Q: The target is the transcriptional regulator with XRE-family HTH domain from Quisquiliibacterium transsilvanicum, and the binder is a minibinder.

Target sequence: MPKKLTPEGAMPSLVEERLRVWGRCIRAQRITQRITTLQLAERMNISRATLQRLERGDAGASTGNYLRAFLVLGILDVVAPVPPQRFWQETEGKRVVHAGGRAHDDDF

Starting binder sequence: HLFLFSSEIAAQLEYVWEVLDPLDAVLTKGDLPILAKSNPEARERFEELQALQEAGFDAYFAMEELALAGNDEAATKAFEEFKARVEEVLGQ

Both the structures and the outcomes discussed here are computed, with each predicted complex judged at its interface, and nothing has been measured. The first replacement is L68W, on the binder's third helix. What does a much larger, aromatic side chain do there?

A: The L68W mutant is predicted to bind better than the starting design, so it becomes the working design. The starting design has no placement on the target that can be trusted, so there are no reliable old contacts for L68. In the mutant, W68 lies against the target's I31, R34, I35 and T36, where a helix runs into a loop. A likely reason is size: tryptophan offers a broad, mostly nonpolar surface to the two isoleucines and their neighbours.

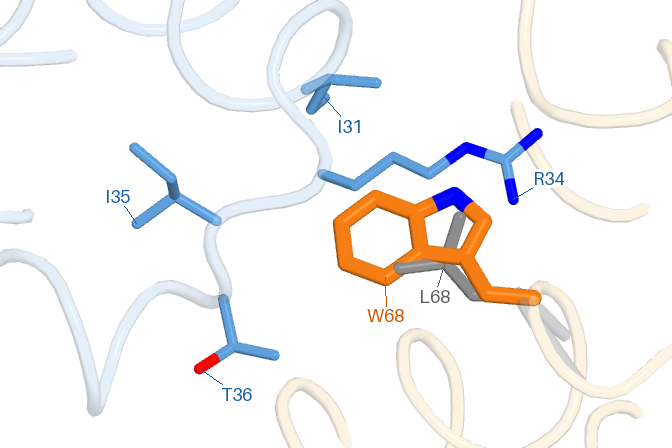
L68W in close-up, with the old side chain in gray, the new one in orange and the target's I31, R34, I35 and T36 in blue. These views use one predicted model apiece and draw its polar contacts as dashes; a bond that most other predictions lack is treated as absent in the text.

Q: Next is Y60E, also on the third helix. Y60 hydrogen-bonds to the target's R27 and rests against T37. What happens when an acid replaces it?

A: Binding is again predicted to be better, and E60 joins W68 in the working design. The hydrogen bond to R27 goes, but E60 forms a salt bridge with the target's R30 and keeps its contact with T37. The gain probably comes from placing a negative charge among arginines, even though the target's own acid, E55, is close enough to be an unfavorable neighbour. Other contacts move too: the binder's W17 now lies on R27 instead of Q52, F57 leaves Q52, and E64 loses a hydrogen bond to the backbone of T37.

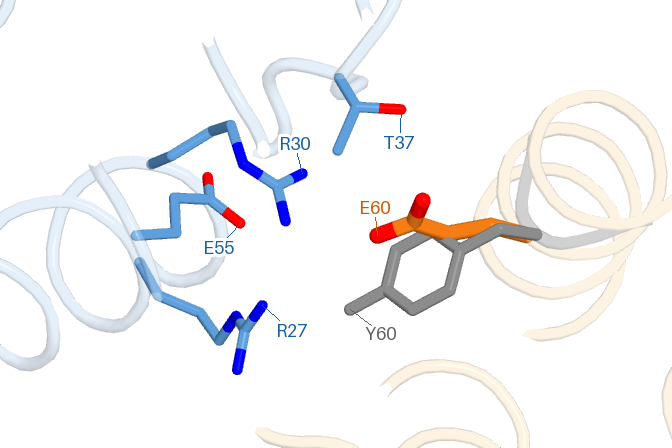
Y60E in close-up, with the target's R27, R30, T37 and E55.

Q: On the first helix, D24 makes salt bridges with both R53 and R56 of the target. D24E keeps the charge and lengthens the side chain. Does the extra reach matter?

A: It is predicted to matter a great deal: the D24E mutant binds far worse in the model, and D24 stays. E24 still touches R53 and bridges to it, but the salt bridge with R56 is missing. Nearby, the binder's D21 loses its hydrogen bond to Q52, while W17 picks up contact with R56. The longer acid seems to fit this spot less well, since it holds one arginine where the shorter one holds two.

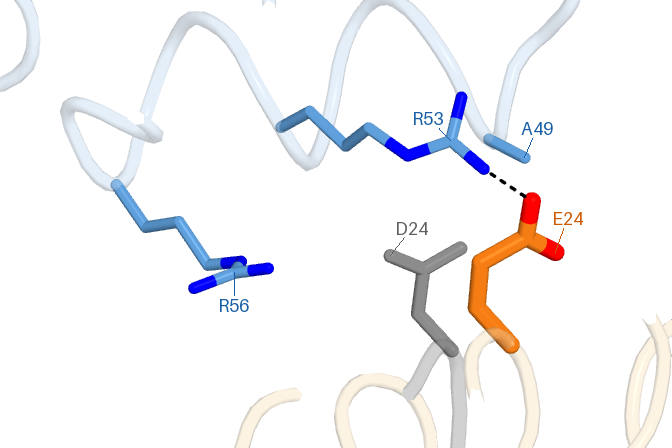
D24E in close-up, with the target's A49, R53 and R56.

Q: What about D24S, which is small and polar but carries no charge?

A: The D24S mutant is also predicted to bind far worse, so the working design is unchanged. Both salt bridges vanish, and the whole binder settles differently on the target, leaving S24 with only marginal contact to T36 and Q39. The missing negative charge is the likeliest cause, because serine cannot form a salt bridge with R53 or R56.

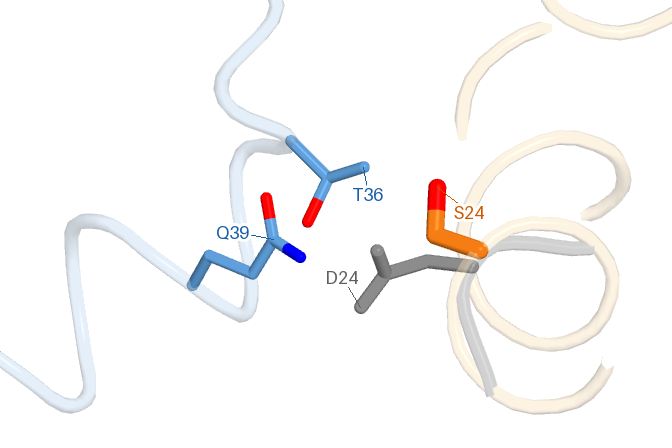
D24S in close-up, with the old binder laid onto the new pose and the target's T36 and Q39 drawn.

Q: And D24P at the same place, which is uncharged and more rigid?

A: This mutant, too, is predicted to bind far worse, and D24 is retained. P24 does not lose touch with the target: it lies against A49 and R53, and its backbone hydrogen-bonds to R53. What it lacks is any salt bridge to R53 or R56. As with serine, the lost charge probably outweighs the contacts that remain.

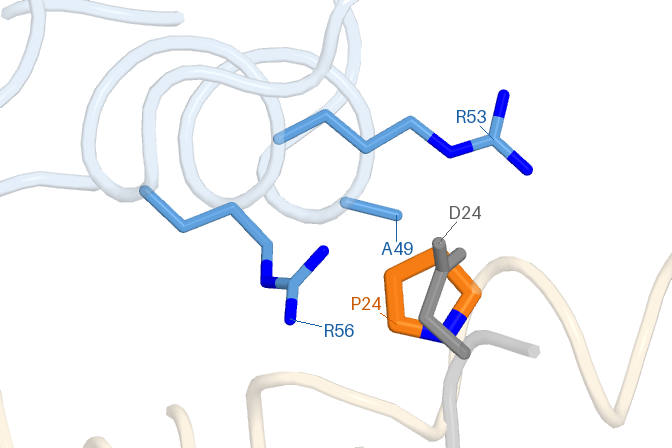
D24P in close-up, with the target's A49, R53 and R56.

Q: Now back to position 68. W68A cuts the tryptophan down to a methyl group. How much of the interface depends on that ring?

A: A large part, according to the prediction: the W68A mutant binds far worse, and W68 stays in the working design. The tryptophan's contacts with I31, R34, I35 and T36 all disappear, and A68 has no lasting contact with the target. Alanine is probably just too small to cover the surface that the tryptophan fills.

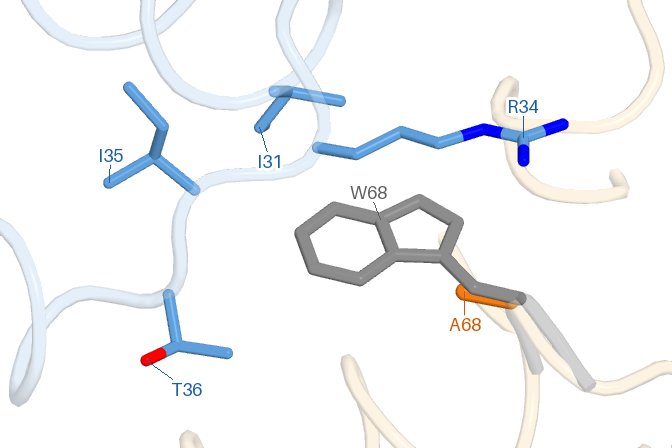
W68A in close-up, with the target's I31, R34, I35 and T36.

Q: One helical turn before W68 is E64, which forms a salt bridge with the target's R30. E64D keeps the acid but shortens it. Is the charge enough?

A: Apparently not, as the E64D mutant is predicted to bind far worse and E64 is kept. D64 still bridges to R30, but the binder shifts on the target. E60 then loses T37, F61 loses T36, and W68 loses I35. One plausible reading is that the shorter side chain reaches R30 only when the helix moves, at the expense of its neighbours.

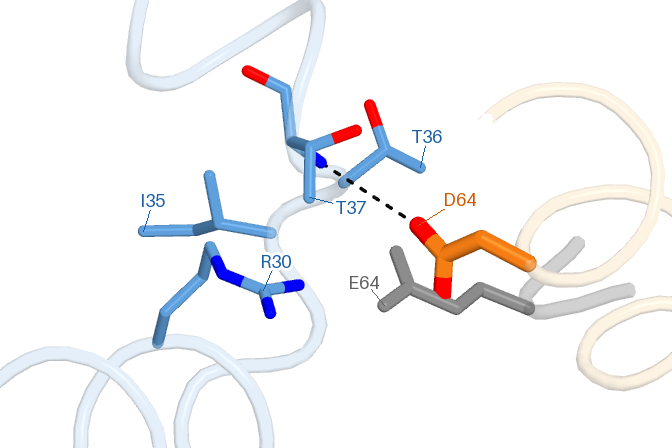
E64D in close-up, with the target's R30, I35, T36 and T37.

Q: L20, on the first helix, lies against the target's Q52. Would L20N, with a polar side chain, suit that glutamine better?

A: The L20N mutant is predicted to bind about as well as the working design, which keeps L20. The leucine's contact with Q52 gives way to a hydrogen bond from the backbone of N20, so the asparagine side chain itself isn't what engages the glutamine. Elsewhere, F57 reaches Q52 and E64 hydrogen-bonds to the backbone of T37. These additions bring no predicted advantage, and the contacts don't show why.

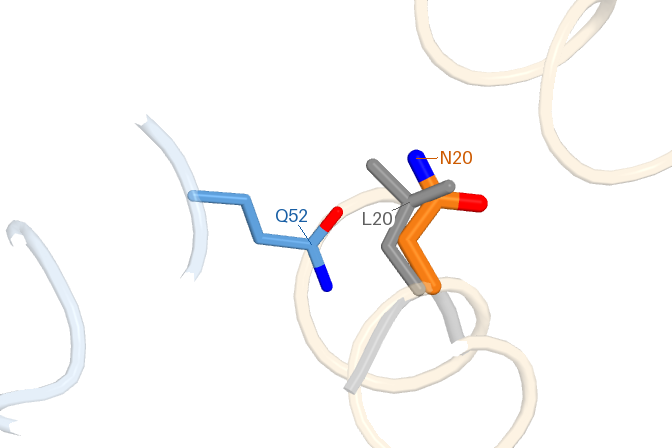
L20N in close-up, with the target's Q52.

Q: W17, also on the first helix, lies against R27. What does W17I do, given that isoleucine is smaller and not aromatic?

A: It is predicted to bind better, and I17 enters the working design. I17 still touches R27, so the contact at the position itself hardly changes. The differences are on the third helix, where F57 now lies on Q52, and E64 touches T36 and hydrogen-bonds to the backbone of T37. The smaller side chain may leave room for that helix to sit closer, though the contacts only hint at this.

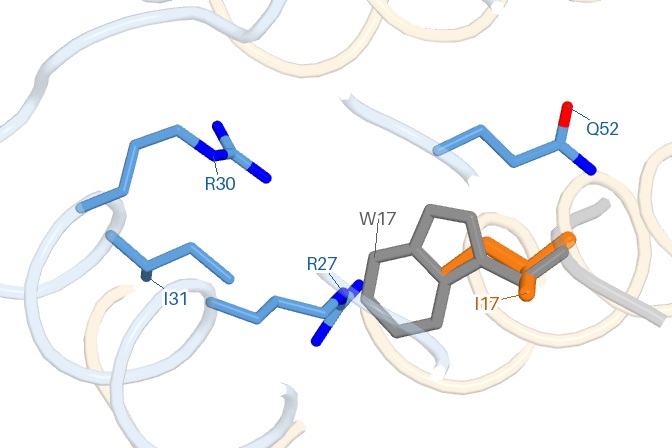
W17I in close-up, with the target's R27, R30, I31 and Q52.

Q: In this working design, L20 meets Q52 through a backbone hydrogen bond. L20F puts a large aromatic ring there. Does it find more to hold?

A: It finds more contacts, yet the L20F mutant is predicted to bind far worse, so L20 stays. F20 spreads over A49, Q52, R53 and R56, and E60 gains a salt bridge with R30 and a hydrogen bond to Q52. The backbone of L2 also hydrogen-bonds to T32. Against that, L4 loses I31 and T32, and D21 loses its hydrogen bond to Q52. The ring's bulk may disturb the fit around it, something the smaller asparagine didn't do.

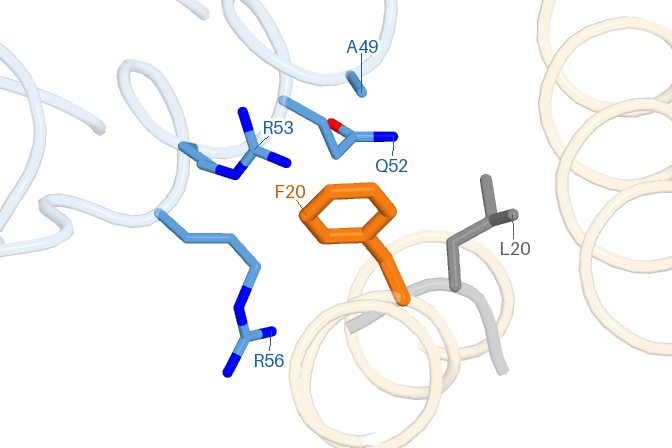
L20F in close-up, with the target's A49, Q52, R53 and R56.

Q: L32 is on the second helix and has no lasting contact with the target. What does L32F change?

A: Essentially nothing: predicted binding is about the same, and L32 is kept. F32 doesn't reach the target either. A larger ring that stays away from the interface would be expected to have little direct effect.

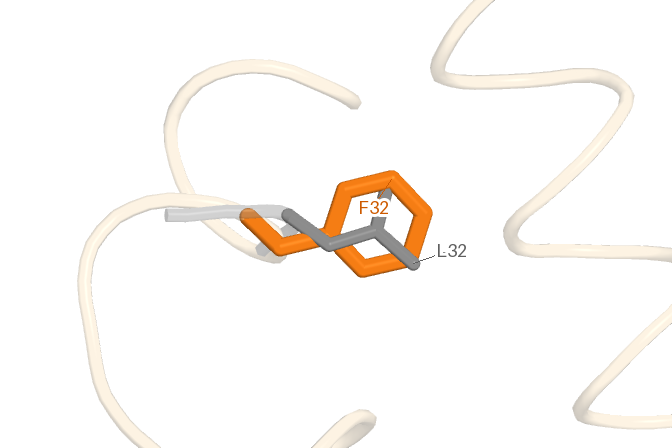
L32F in close-up, with no target residue close enough to be drawn.

Q: F61 is on the third helix, against the target's T36 and L38. F61D exchanges a greasy ring for a small acid. What happens to that patch?

A: The F61D mutant is predicted to bind better, and D61 becomes part of the working design. D61 touches T36 and T37, and its side chain hydrogen-bonds to T37 and to the backbone of T37 and L38. It also forms a salt bridge with R48. Nearby, E60 gains a salt bridge with R30 and E64 gains one with R27, while E60 gives up its contact with T37 and E64 its contacts with T36 and the T37 backbone. A charged, polar side chain probably suits this patch because it can pair with R48 and hydrogen-bond, which phenylalanine cannot.

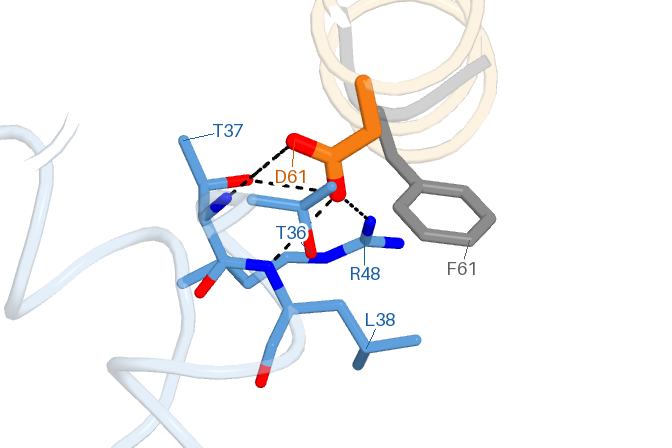
F61D in close-up, with the target's T36, T37, L38 and R48.

Q: With D61 in place, L32F can be asked about again. Does the new background alter the answer?

A: No, the L32F mutant is still predicted to bind about equally well, and L32 remains. Neither leucine nor phenylalanine makes a lasting contact with the target from this position. The simplest inference is the same as before: the side chain is too far away to matter directly.

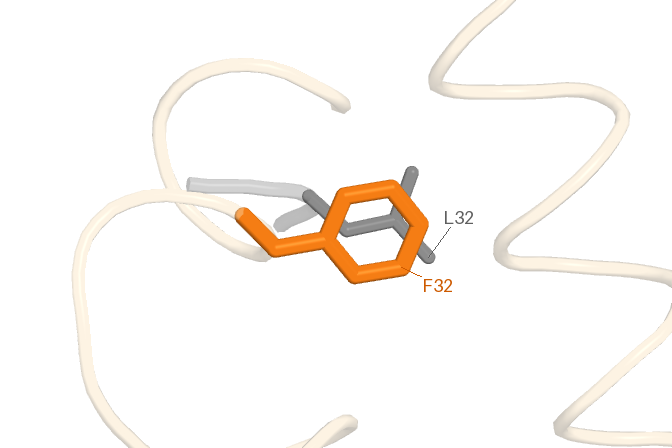
L32F in close-up on the design carrying D61, with no target residue close enough to be drawn.

Q: L2 is in the loop at the start of the binder and only grazes the target's T32. What does L2P do?

A: Predicted binding stays about level, so the working design keeps L2. P2 loses even that faint contact with T32, and on the third helix E64 loses its salt bridge with R27. L2 had little to lose, which may be why its replacement costs so little; the contacts don't explain why the loss at E64 goes unpunished.

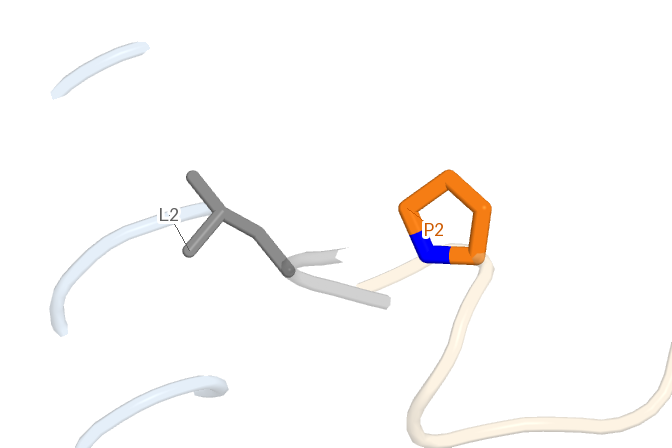
L2P in close-up, with the old binder laid onto the new pose and no target residue close enough to be drawn.

Q: D21, on the first helix, hydrogen-bonds to Q52 and forms a salt bridge with R56. D21E lengthens the acid. Is this position as particular as D24?

A: It looks more forgiving: the D21E mutant is predicted to bind about the same, and D21 stays. E21 loses the hydrogen bond to Q52 but keeps the salt bridge with R56 and lies against that arginine as well. Keeping the charge pair probably offsets the lost hydrogen bond.

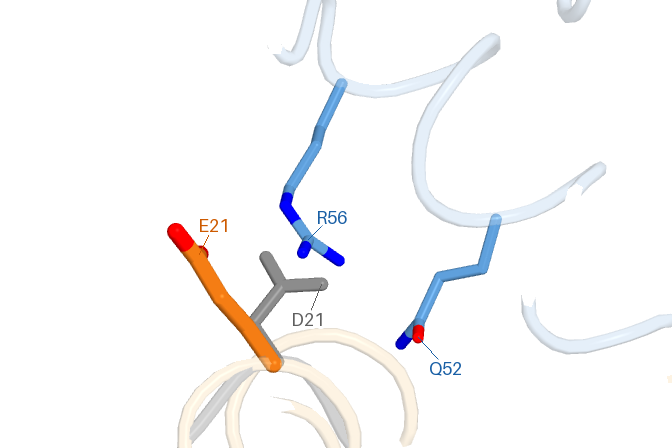
D21E in close-up, with the target's Q52 and R56.

Q: A25 is on the same helix and makes no lasting contact. A25D adds another acid near the arginines. Does that help?

A: The A25D mutant gains no predicted advantage; it comes out roughly equal, and A25 is kept. D25 does form a new salt bridge with R56. That arginine is already paired with D21 and D24 in the working design, so a further acid may be largely redundant.

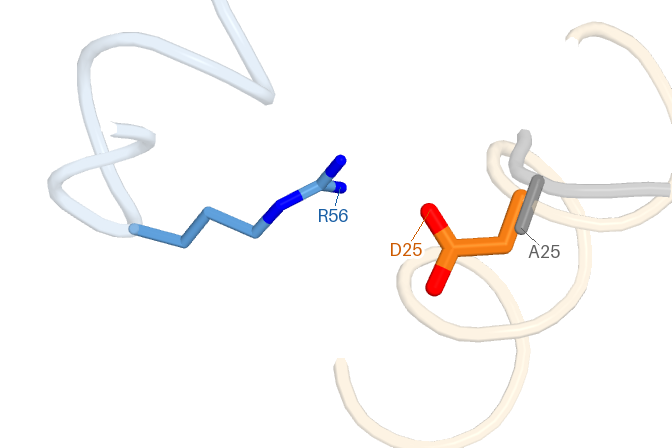
A25D in close-up, with the target's R56.

Q: F5, in the binder's first loop, lies against I31. F5Y keeps the ring and adds a hydroxyl. Does the target respond to it?

A: Hardly at all, since predicted binding is about the same and F5 stays. Y5 lies against I31 just as F5 does, and the hydroxyl gains no recorded partner. The shared aromatic ring likely explains the similar result.

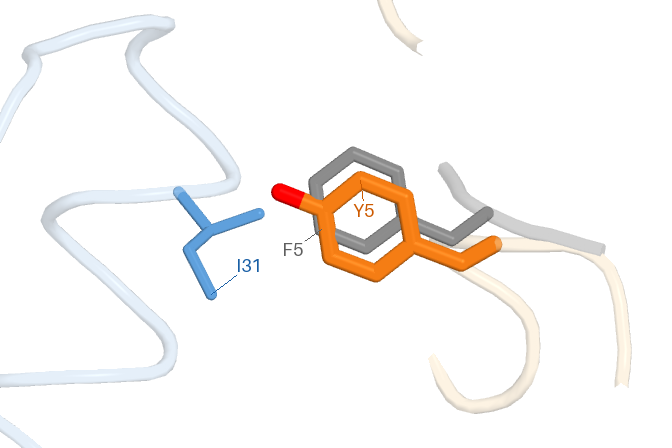
F5Y in close-up, with the target's I31.

Q: L13, near the start of the first helix, only skims R27. What does L13A take away?

A: Very little: the L13A mutant is predicted to bind about as well as the working design, which keeps L13. A13 has the same slight contact with R27. A side chain this marginal to the interface can probably be trimmed without much direct effect.

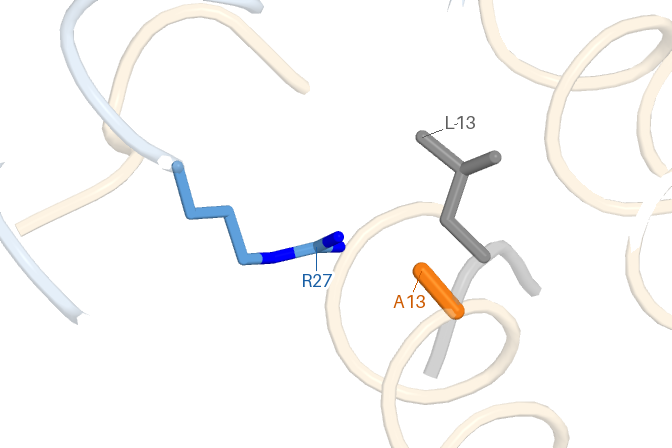
L13A in close-up, with the target's R27.

Q: Where does that leave the best design?

A: The best is the working design with W68, E60, I17 and D61, carried forward from L68W, Y60E, W17I and F61D. It is predicted to bind far better than the starting design, and its modelled placement on the target is now a confident one.

Final binder sequence: HLFLFSSEIAAQLEYVIEVLDPLDAVLTKGDLPILAKSNPEARERFEELQALQEAGFDAEDAMEELAWAGNDEAATKAFEEFKARVEEVLGQ

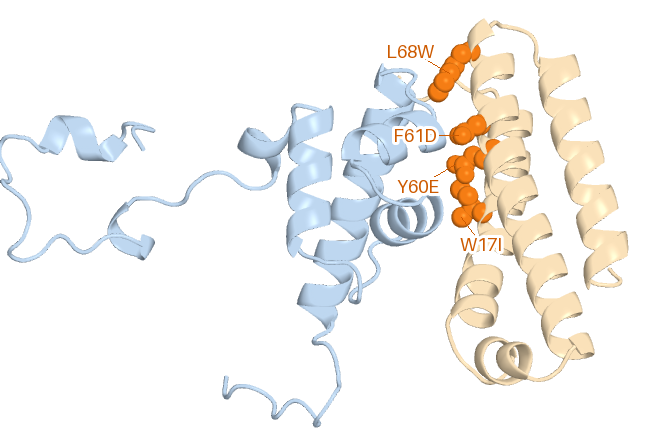
The whole final complex, with the target in pale blue, the binder in pale orange and the side chains that differ from the start as orange spheres.

Q: What, then, does this target want from a binder?

A: The predictions favor acids facing its arginines, with a large aromatic side chain at one end. On the first helix, D24 pairs with R53 and R56, and the model favors aspartate itself there: glutamate, serine and proline all fare far worse. D21 also pairs with R56, but glutamate serves about equally well.

On the third helix, E60 and E64 pair with R27 and R30, and D61 pairs with R48 while hydrogen-bonding around T37 and L38. Length matters at 64, where aspartate is far worse despite keeping a salt bridge. E54 and D58 also pair with R48 in the final model, though no replacement tests them.

Position 68 favors tryptophan over both leucine and alanine, to cover I31, R34, I35 and T36. F5 adds contact with I31, and tyrosine does as well there. At position 17, isoleucine is favored over tryptophan, for reasons that are less clear.

The predictions advise against losing the charge at 24, shrinking W68, or forcing a bulky ring in at 20, where leucine and asparagine are about equal. They also caution against counting contacts as gains in themselves: L20F adds several and is far worse, and A25D adds a salt bridge for no predicted benefit. Changes at 2, 13 and 32, at the edge of the interface or away from it, offer little in these models.